Researcher: The target is a GTA-gp10 family protein from Alphaproteobacteria: MARQISGEVSLKVGRQVRRLRLEIGGILDLEDHFDMGLVPLLTTRLPECRLGDLAALLVAMTGGAPADEGARRTAAADIHEAGIATAAKAIARCLELTFSGSECSPVVEESVGKKPVRGRRAPSHPT

The starting nanobody, numbered sequentially along its chain, is: QVQLQESGGGLVQAGGSLRLSCAASGNTYGTSLMGWYRQAPGKEREFVAAIQRNGSTNYADSVKGRFTISRDNAKNTVYLQMNSLKPEDTAVYYCASIPSFYWGQGTQVTVSS

A model of the two together, with the target as the first chain:
């Protein structure tokens, strides 16, 4: 499923490495947990860098249910051990990759002088 | 990694208009979701508007109908058209890449009564 657009990021927690990936099921679980859409979550809550919010994101990124309080407490401990700034950067990186569909950067295609329209290139994406 | 530069701020009378620009450079991978935030003196920074690469937009309730966010993907630039400005819109306006929150240095908007 996410193999082609994995959006996978590594987070070191002590001597272990957590693999972070946010799949569609994780997004739905986060939206249910926060009772808001993904974009409002990113724009209005995430800038506050609340440990509980970061923990819920980390749970969803490691295949757990963000509604599970025990999982969130374990994730919060992982964040503390990794360092909150380090963990926040990894979480943000994972969200960037997930949201952008794993594109490296926007590429100016034949749209110079015109607005790009993605629908014109169904089997590939412009670079 | 991404560098953001705001411009277009200034002094304007209430009811007037301004257009802000935010040019992104460097590693622009994280510009799929871009936003504007503002911070008034003595207040916390607050969300104003956001736009996705596909053109989808989100607005704070306080600016709906008055502000319009847009983007030119070829130029990696995001715009904020601000109409019907009020003194309470006075703030430093910041452009941000979301969710990494690389911030520009801000541009001052002052709305006089």

Modeller: Every structure and binding effect here is computed, and none is measured.

Researcher: Is the G30->S mutant, in CDR1, a stronger binder?

Modeller: No, it is predicted to bind about as well. Glycine only grazes target E96, while serine hydrogen-bonds to it, perhaps gaining no more than it costs to displace water. The starting design remains the reference, our best so far.

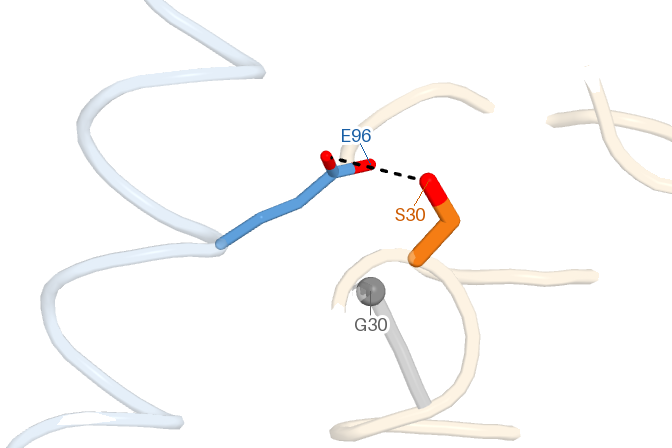
G30->S beside target E96, with the old side chain gray, the new one orange and the target blue. The close-ups each come from a single predicted structure, whose polar contacts are dashed; the text counts only contacts that most of the models share.

Researcher: Does S32->Y with R53->L improve or worsen binding?

Modeller: Neither; the prediction is neutral. In CDR1, position 32 trades packing against target F99 for target S100. In CDR2, position 53 stays peripheral, brushing target E109 instead of E103. Binder L33 also leaves target V39 and L42, so the tyrosine seems to rearrange contacts without net benefit. Neither replacement is kept.

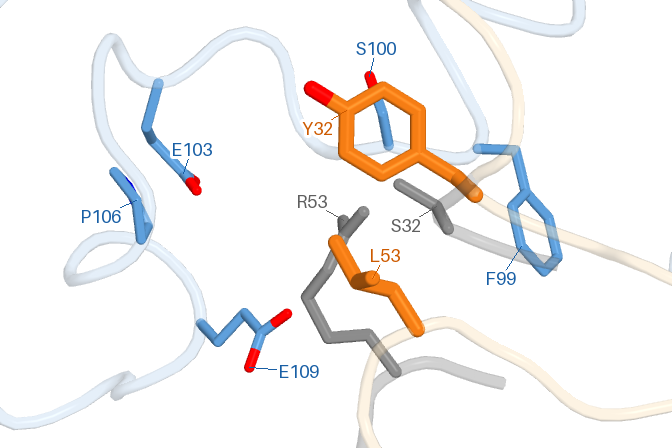
S32->Y and R53->L with target F99, S100, E103, P106 and E109.

Researcher: Does Y29->D with T31->D, both in CDR1, enhance binding?

Modeller: Yes, it enhances predicted binding, and this mutant becomes the reference. Position 29 gives up packing on target C104 for a backbone hydrogen bond to target R93, and the previously unengaged position 31 forms a salt bridge with that arginine. In the shifted pose, binder S32 bonds to target E96 and binder S100 to target R93, although some hydrophobic packing is lost. An acidic loop plausibly suits the positive arginine, but neither replacement can take sole credit.

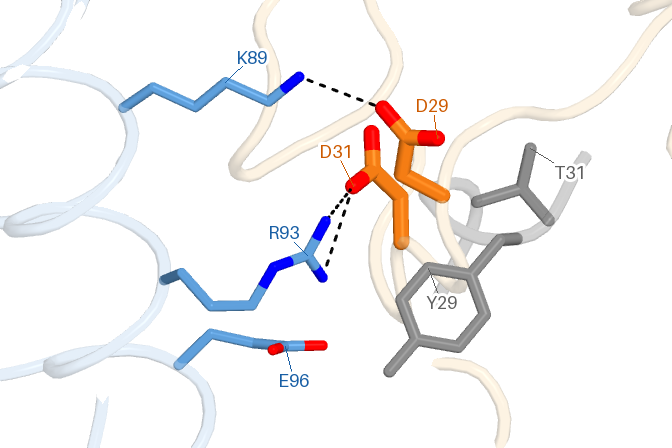
Y29->D and T31->D near target K89, R93 and E96, with the old binder overlaid on the new pose.

Researcher: D29->H with Q52->A: good idea or bad idea for binding?

Modeller: Bad idea; predicted binding drops sharply. Histidine only skims target R93 and E96, losing the backbone hydrogen bond, and binder D31 loses its salt bridge. In CDR2, alanine appears too short to reach target F99 as glutamine does. Either replacement could be responsible.

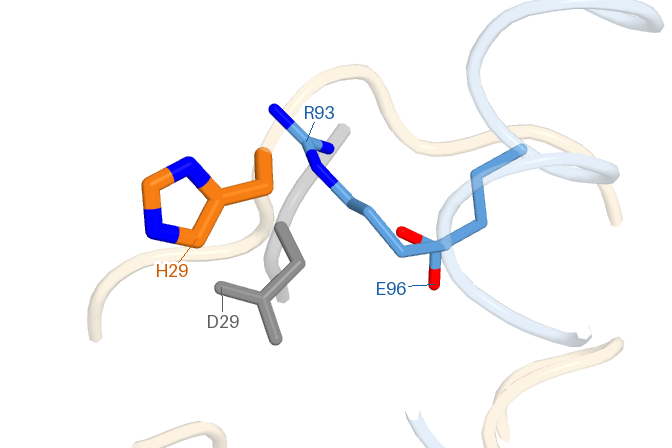
D29->H near target R93 and E96, with the old binder overlaid on the new pose.

Researcher: Say whether D29->E with S100->E hurts or helps binding.

Modeller: It hurts badly in the prediction. Binder D29 and CDR3's S100 both hydrogen-bond to target R93, whereas neither glutamate holds a contact, and binder D31's salt bridge goes too. Extra negative charge is apparently not enough; the longer side chains may fit poorly around the arginine.

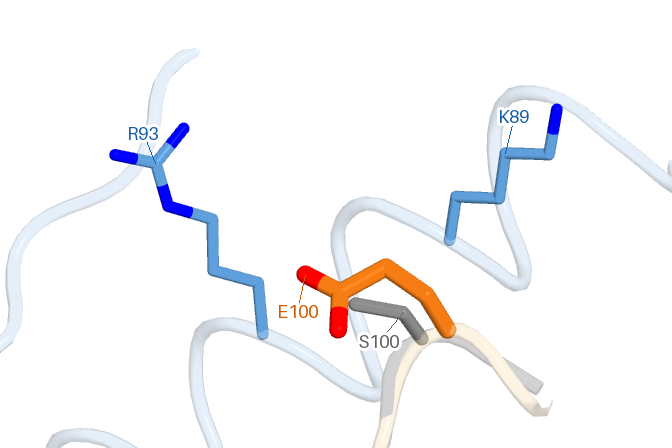
S100->E with target K89 and R93.

Researcher: Is the Q52->F mutant worth pursuing for binding?

Modeller: No, it is predicted to bind far worse. The ring keeps glutamine's contact with target F99 and adds target V39 and P106. However, the pose moves: binder L33 leaves target F99, and binder P99 and F101 leave target L42. The added bulk may win local contacts at its neighbours' expense.

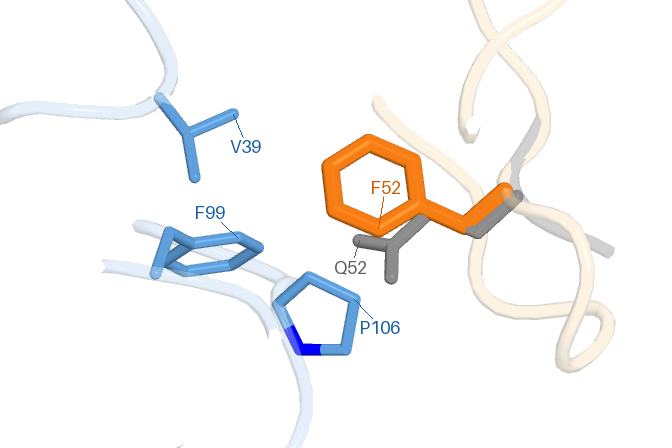
Q52->F with target V39, F99 and P106, with the old binder overlaid on the new pose.

Researcher: Is the D29->V mutant a stronger binder?

Modeller: No, it is modelled as much weaker. Valine makes no lasting contact, so the backbone bond to target R93 disappears, along with binder D31's salt bridge and binder S32's hydrogen bond to target E96. This single replacement shows that aspartate matters in this reference, probably by organizing CDR1's polar contacts.

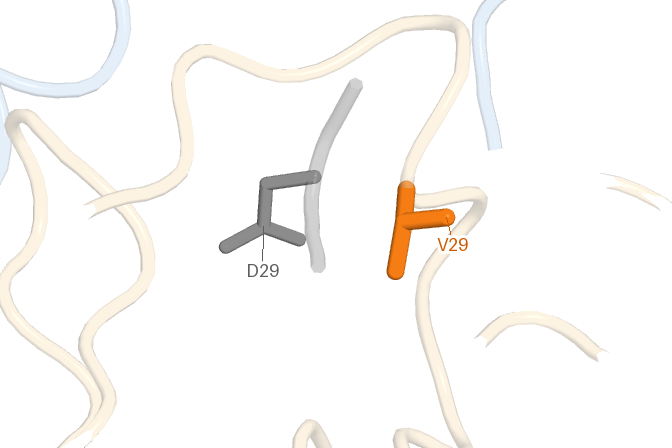
D29->V, with the old binder overlaid on the new pose and no target residue close enough to draw.

Researcher: Can you tell me whether S32->V with L33->F improves or worsens binding?

Modeller: It worsens predicted binding. Valine rests against target E96 and F99 but lacks serine's hydrogen bonds to E96, while position 33 moves from target F99 to V39. Binder D31 loses its salt bridge and sits near the like-charged target E96. Losing the serine hydroxyl may matter, though the two effects cannot be separated.

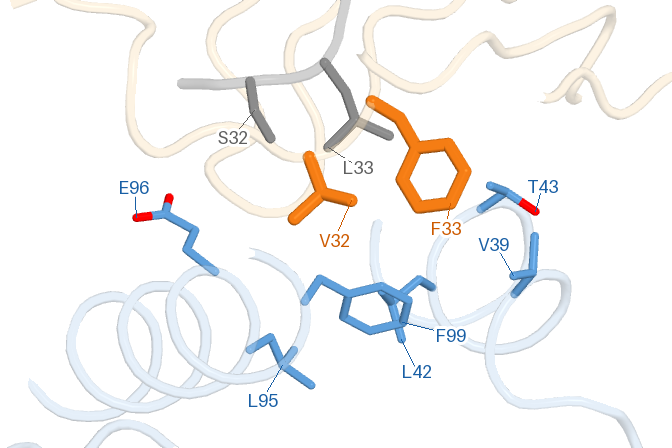
S32->V and L33->F among target V39, L42, T43, L95, E96 and F99.

Researcher: Does S100->G with Y102->L, both in CDR3, enhance binding?

Modeller: No, it greatly reduces computed binding. Glycine drops serine's hydrogen bond to target R93, and leucine loses tyrosine's faint contact with target K89. The pose shifts, breaking binder D31's salt bridge and lifting binder Y37 off target P47. Glycine may also loosen the loop.

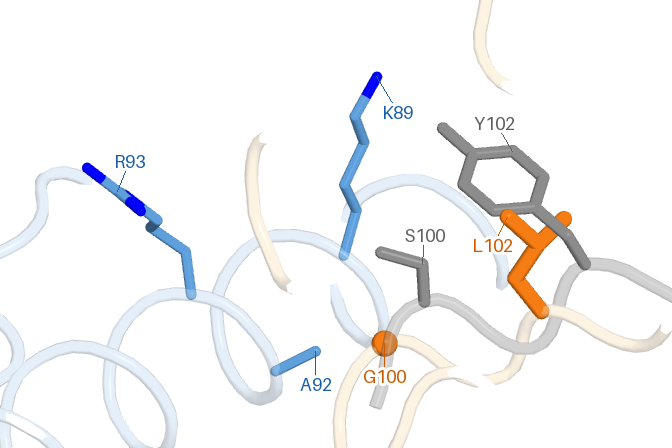
S100->G and Y102->L with target K89, A92 and R93.

Researcher: N58->G in CDR2: good idea or bad idea?

Modeller: Bad idea; expected binding falls steeply, and the mutant cannot be placed reliably on the target. The asparagine only brushes target V39, so its contacts do not explain the loss.

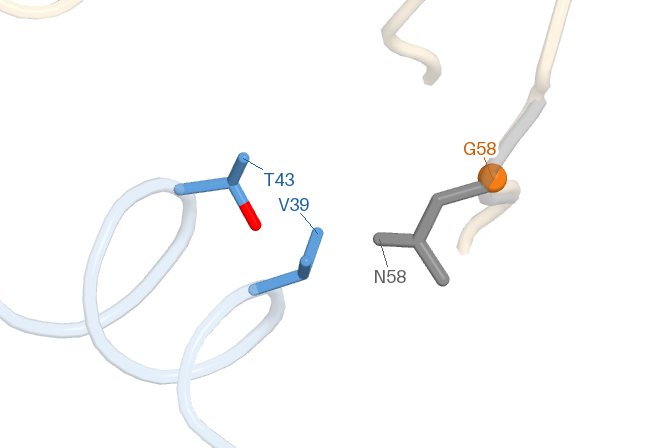
N58->G near target V39 and T43, with the mutant overlaid on the earlier pose.

Researcher: Say whether P99->L in CDR3 hurts or helps.

Modeller: It helps predicted binding, giving a new reference. Proline lies against target L42, A92, R93 and E96; leucine settles against target L95, E96 and F99. Its longer, flexible side chain probably fits that largely hydrophobic stretch of helix better. As the pose shifts, binder L33 moves from target F99 to L42, and binder R53 forms a salt bridge with target E96. Binder D31 loses its own bridge and ends up near E96, so that bridge is apparently dispensable in this pose.

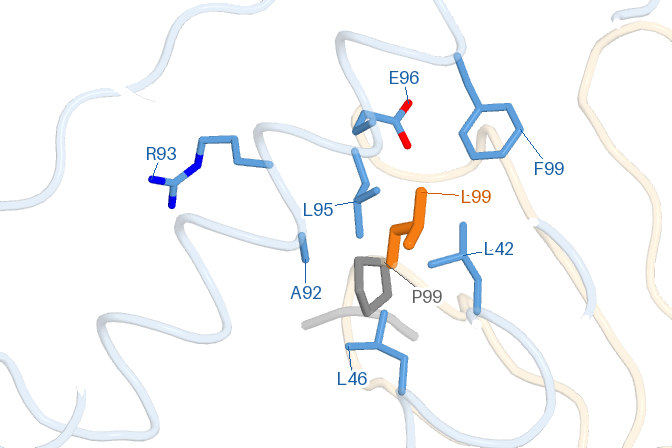
P99->L among target L42, L46, A92, R93, L95, E96 and F99.

Researcher: Is D29->K with A50->L worth pursuing?

Modeller: No, its modelled binding is far worse. Lysine loses aspartate's now marginal contact with target E96. In CDR2, alanine grazes target T43, and leucine merely adds a light touch on V39. Binder L33 comes off target L42, and binder F47 off target T44. Crowding at 50 or charge reversal at 29 could be displacing the binder.

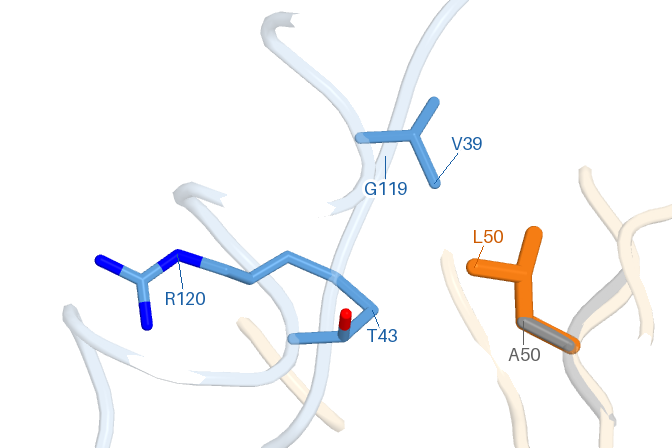
A50->L with target V39, T43, G119 and R120, with the old binder overlaid on the new pose.

Researcher: Is the mutant with L33->N and T57->N a stronger binder?

Modeller: No, it is predicted to be far weaker, with no dependable pose. In the reference, L33 sits against target L42, while CDR2's T57 has no stable contact. Putting a polar amide against that leucine is the likelier cause, though this pair cannot prove it.

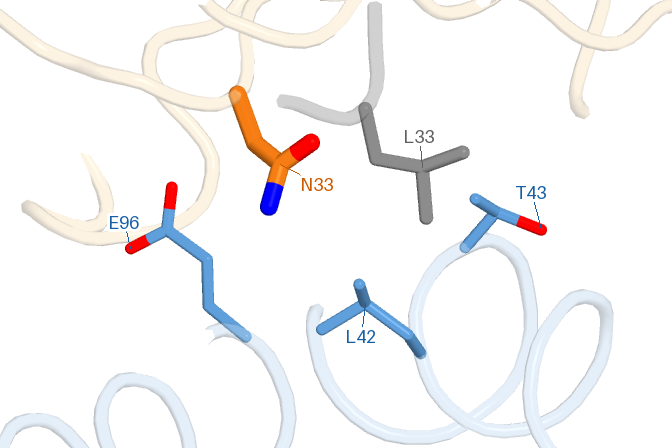
L33->N with target L42, T43 and E96.

Researcher: Does G30->S with F101->L improve or worsen binding?

Modeller: It improves predicted binding, and both replacements join the reference. Where glycine skims target E96, serine packs against it and hydrogen-bonds to target R93. In CDR3, leucine keeps phenylalanine's contacts with target L46, C49, A88 and A92, perhaps fitting that hydrophobic patch more easily. G30->S alone is neutral in the starting design, but its contacts differ here, so either replacement may contribute.

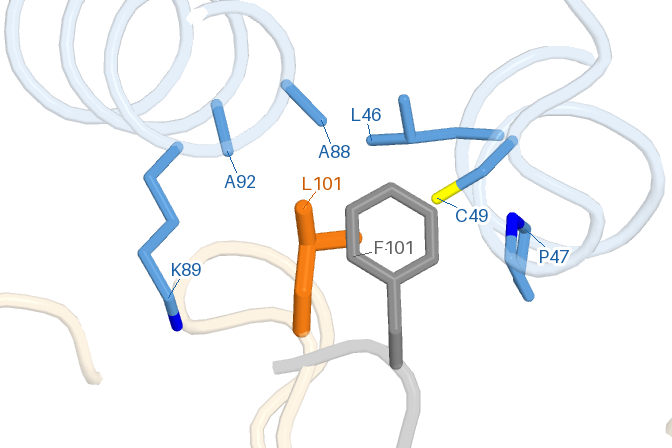
F101->L among target L46, P47, C49, A88, K89 and A92.

Researcher: Does A50->P enhance binding?

Modeller: No, it reduces predicted binding severely. Proline packs against target V39, where alanine only brushes T43. The pose shifts, binder S30 loses its bond to target R93, and binder L101 leaves target A88 and A92. Proline's constrained backbone may distort the strand leading into CDR2.

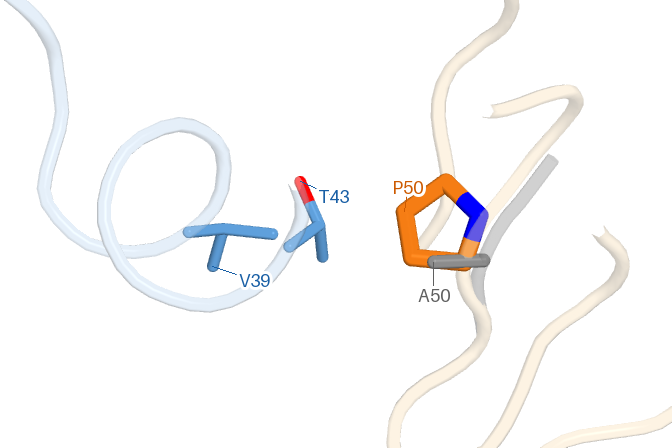
A50->P with target V39 and T43, with the old binder overlaid on the new pose.

Researcher: S30->H with R53->S: good idea or bad idea?

Modeller: Bad idea; computed binding drops. Histidine still hydrogen-bonds to target R93, packing on it instead of E96, but serine cannot replace arginine's salt bridge to target E96. The altered pose also brings binder E44 near target E48. Poorer charge pairing plausibly explains the decline.

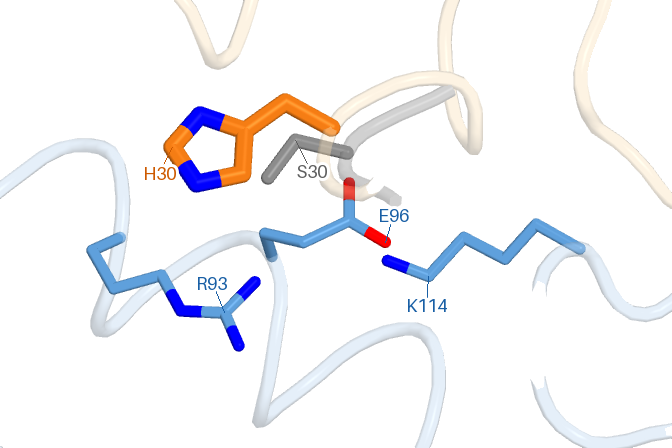
S30->H with target R93, E96 and K114, with the old binder overlaid on the new pose.

Researcher: Which design is best overall?

Modeller: The one carrying Y29->D, G30->S, T31->D, P99->L and F101->L, which is predicted to bind far better than the start, with a confidently modelled interface: QVQLQESGGGLVQAGGSLRLSCAASGNTDSDSLMGWYRQAPGKEREFVAAIQRNGSTNYADSVKGRFTISRDNAKNTVYLQMNSLKPEDTAVYYCASILSLYWGQGTQVTVSS

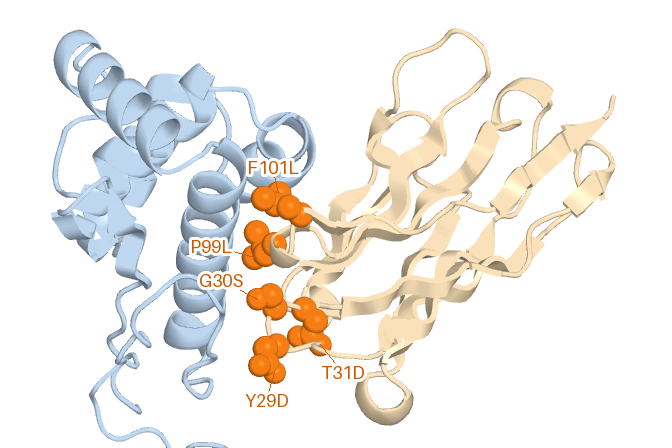
The final complex, with the target pale blue, the binder pale orange and the changed side chains as orange spheres.

Researcher: What does this target want from a binder?

Modeller: The predictions favor leucines against its hydrophobic helical surface: binder L33 on target L42, binder L99 on target L95, and binder L101 among target L46, C49, A88 and A92. The binder's framework aromatics Y37, F47 and W103 cover target T43 and P47, and binder Q52 rests on target F99.

Around target R93 and E96, they favor small hydrogen-bonding serines at binder positions 30 and 32, and arginine at 53 to pair with E96. Aspartate fares best at binder position 29, while the value of D31 is uncertain once its salt bridge is gone.

They disfavor phenylalanine at binder position 52, proline at 50 and glycine at 58. Paired replacements also cast doubt on leucine at 50, asparagine or phenylalanine at 33, and glutamate or glycine at 100. A new local contact seems worth little if it pulls the rest of the interface out of place.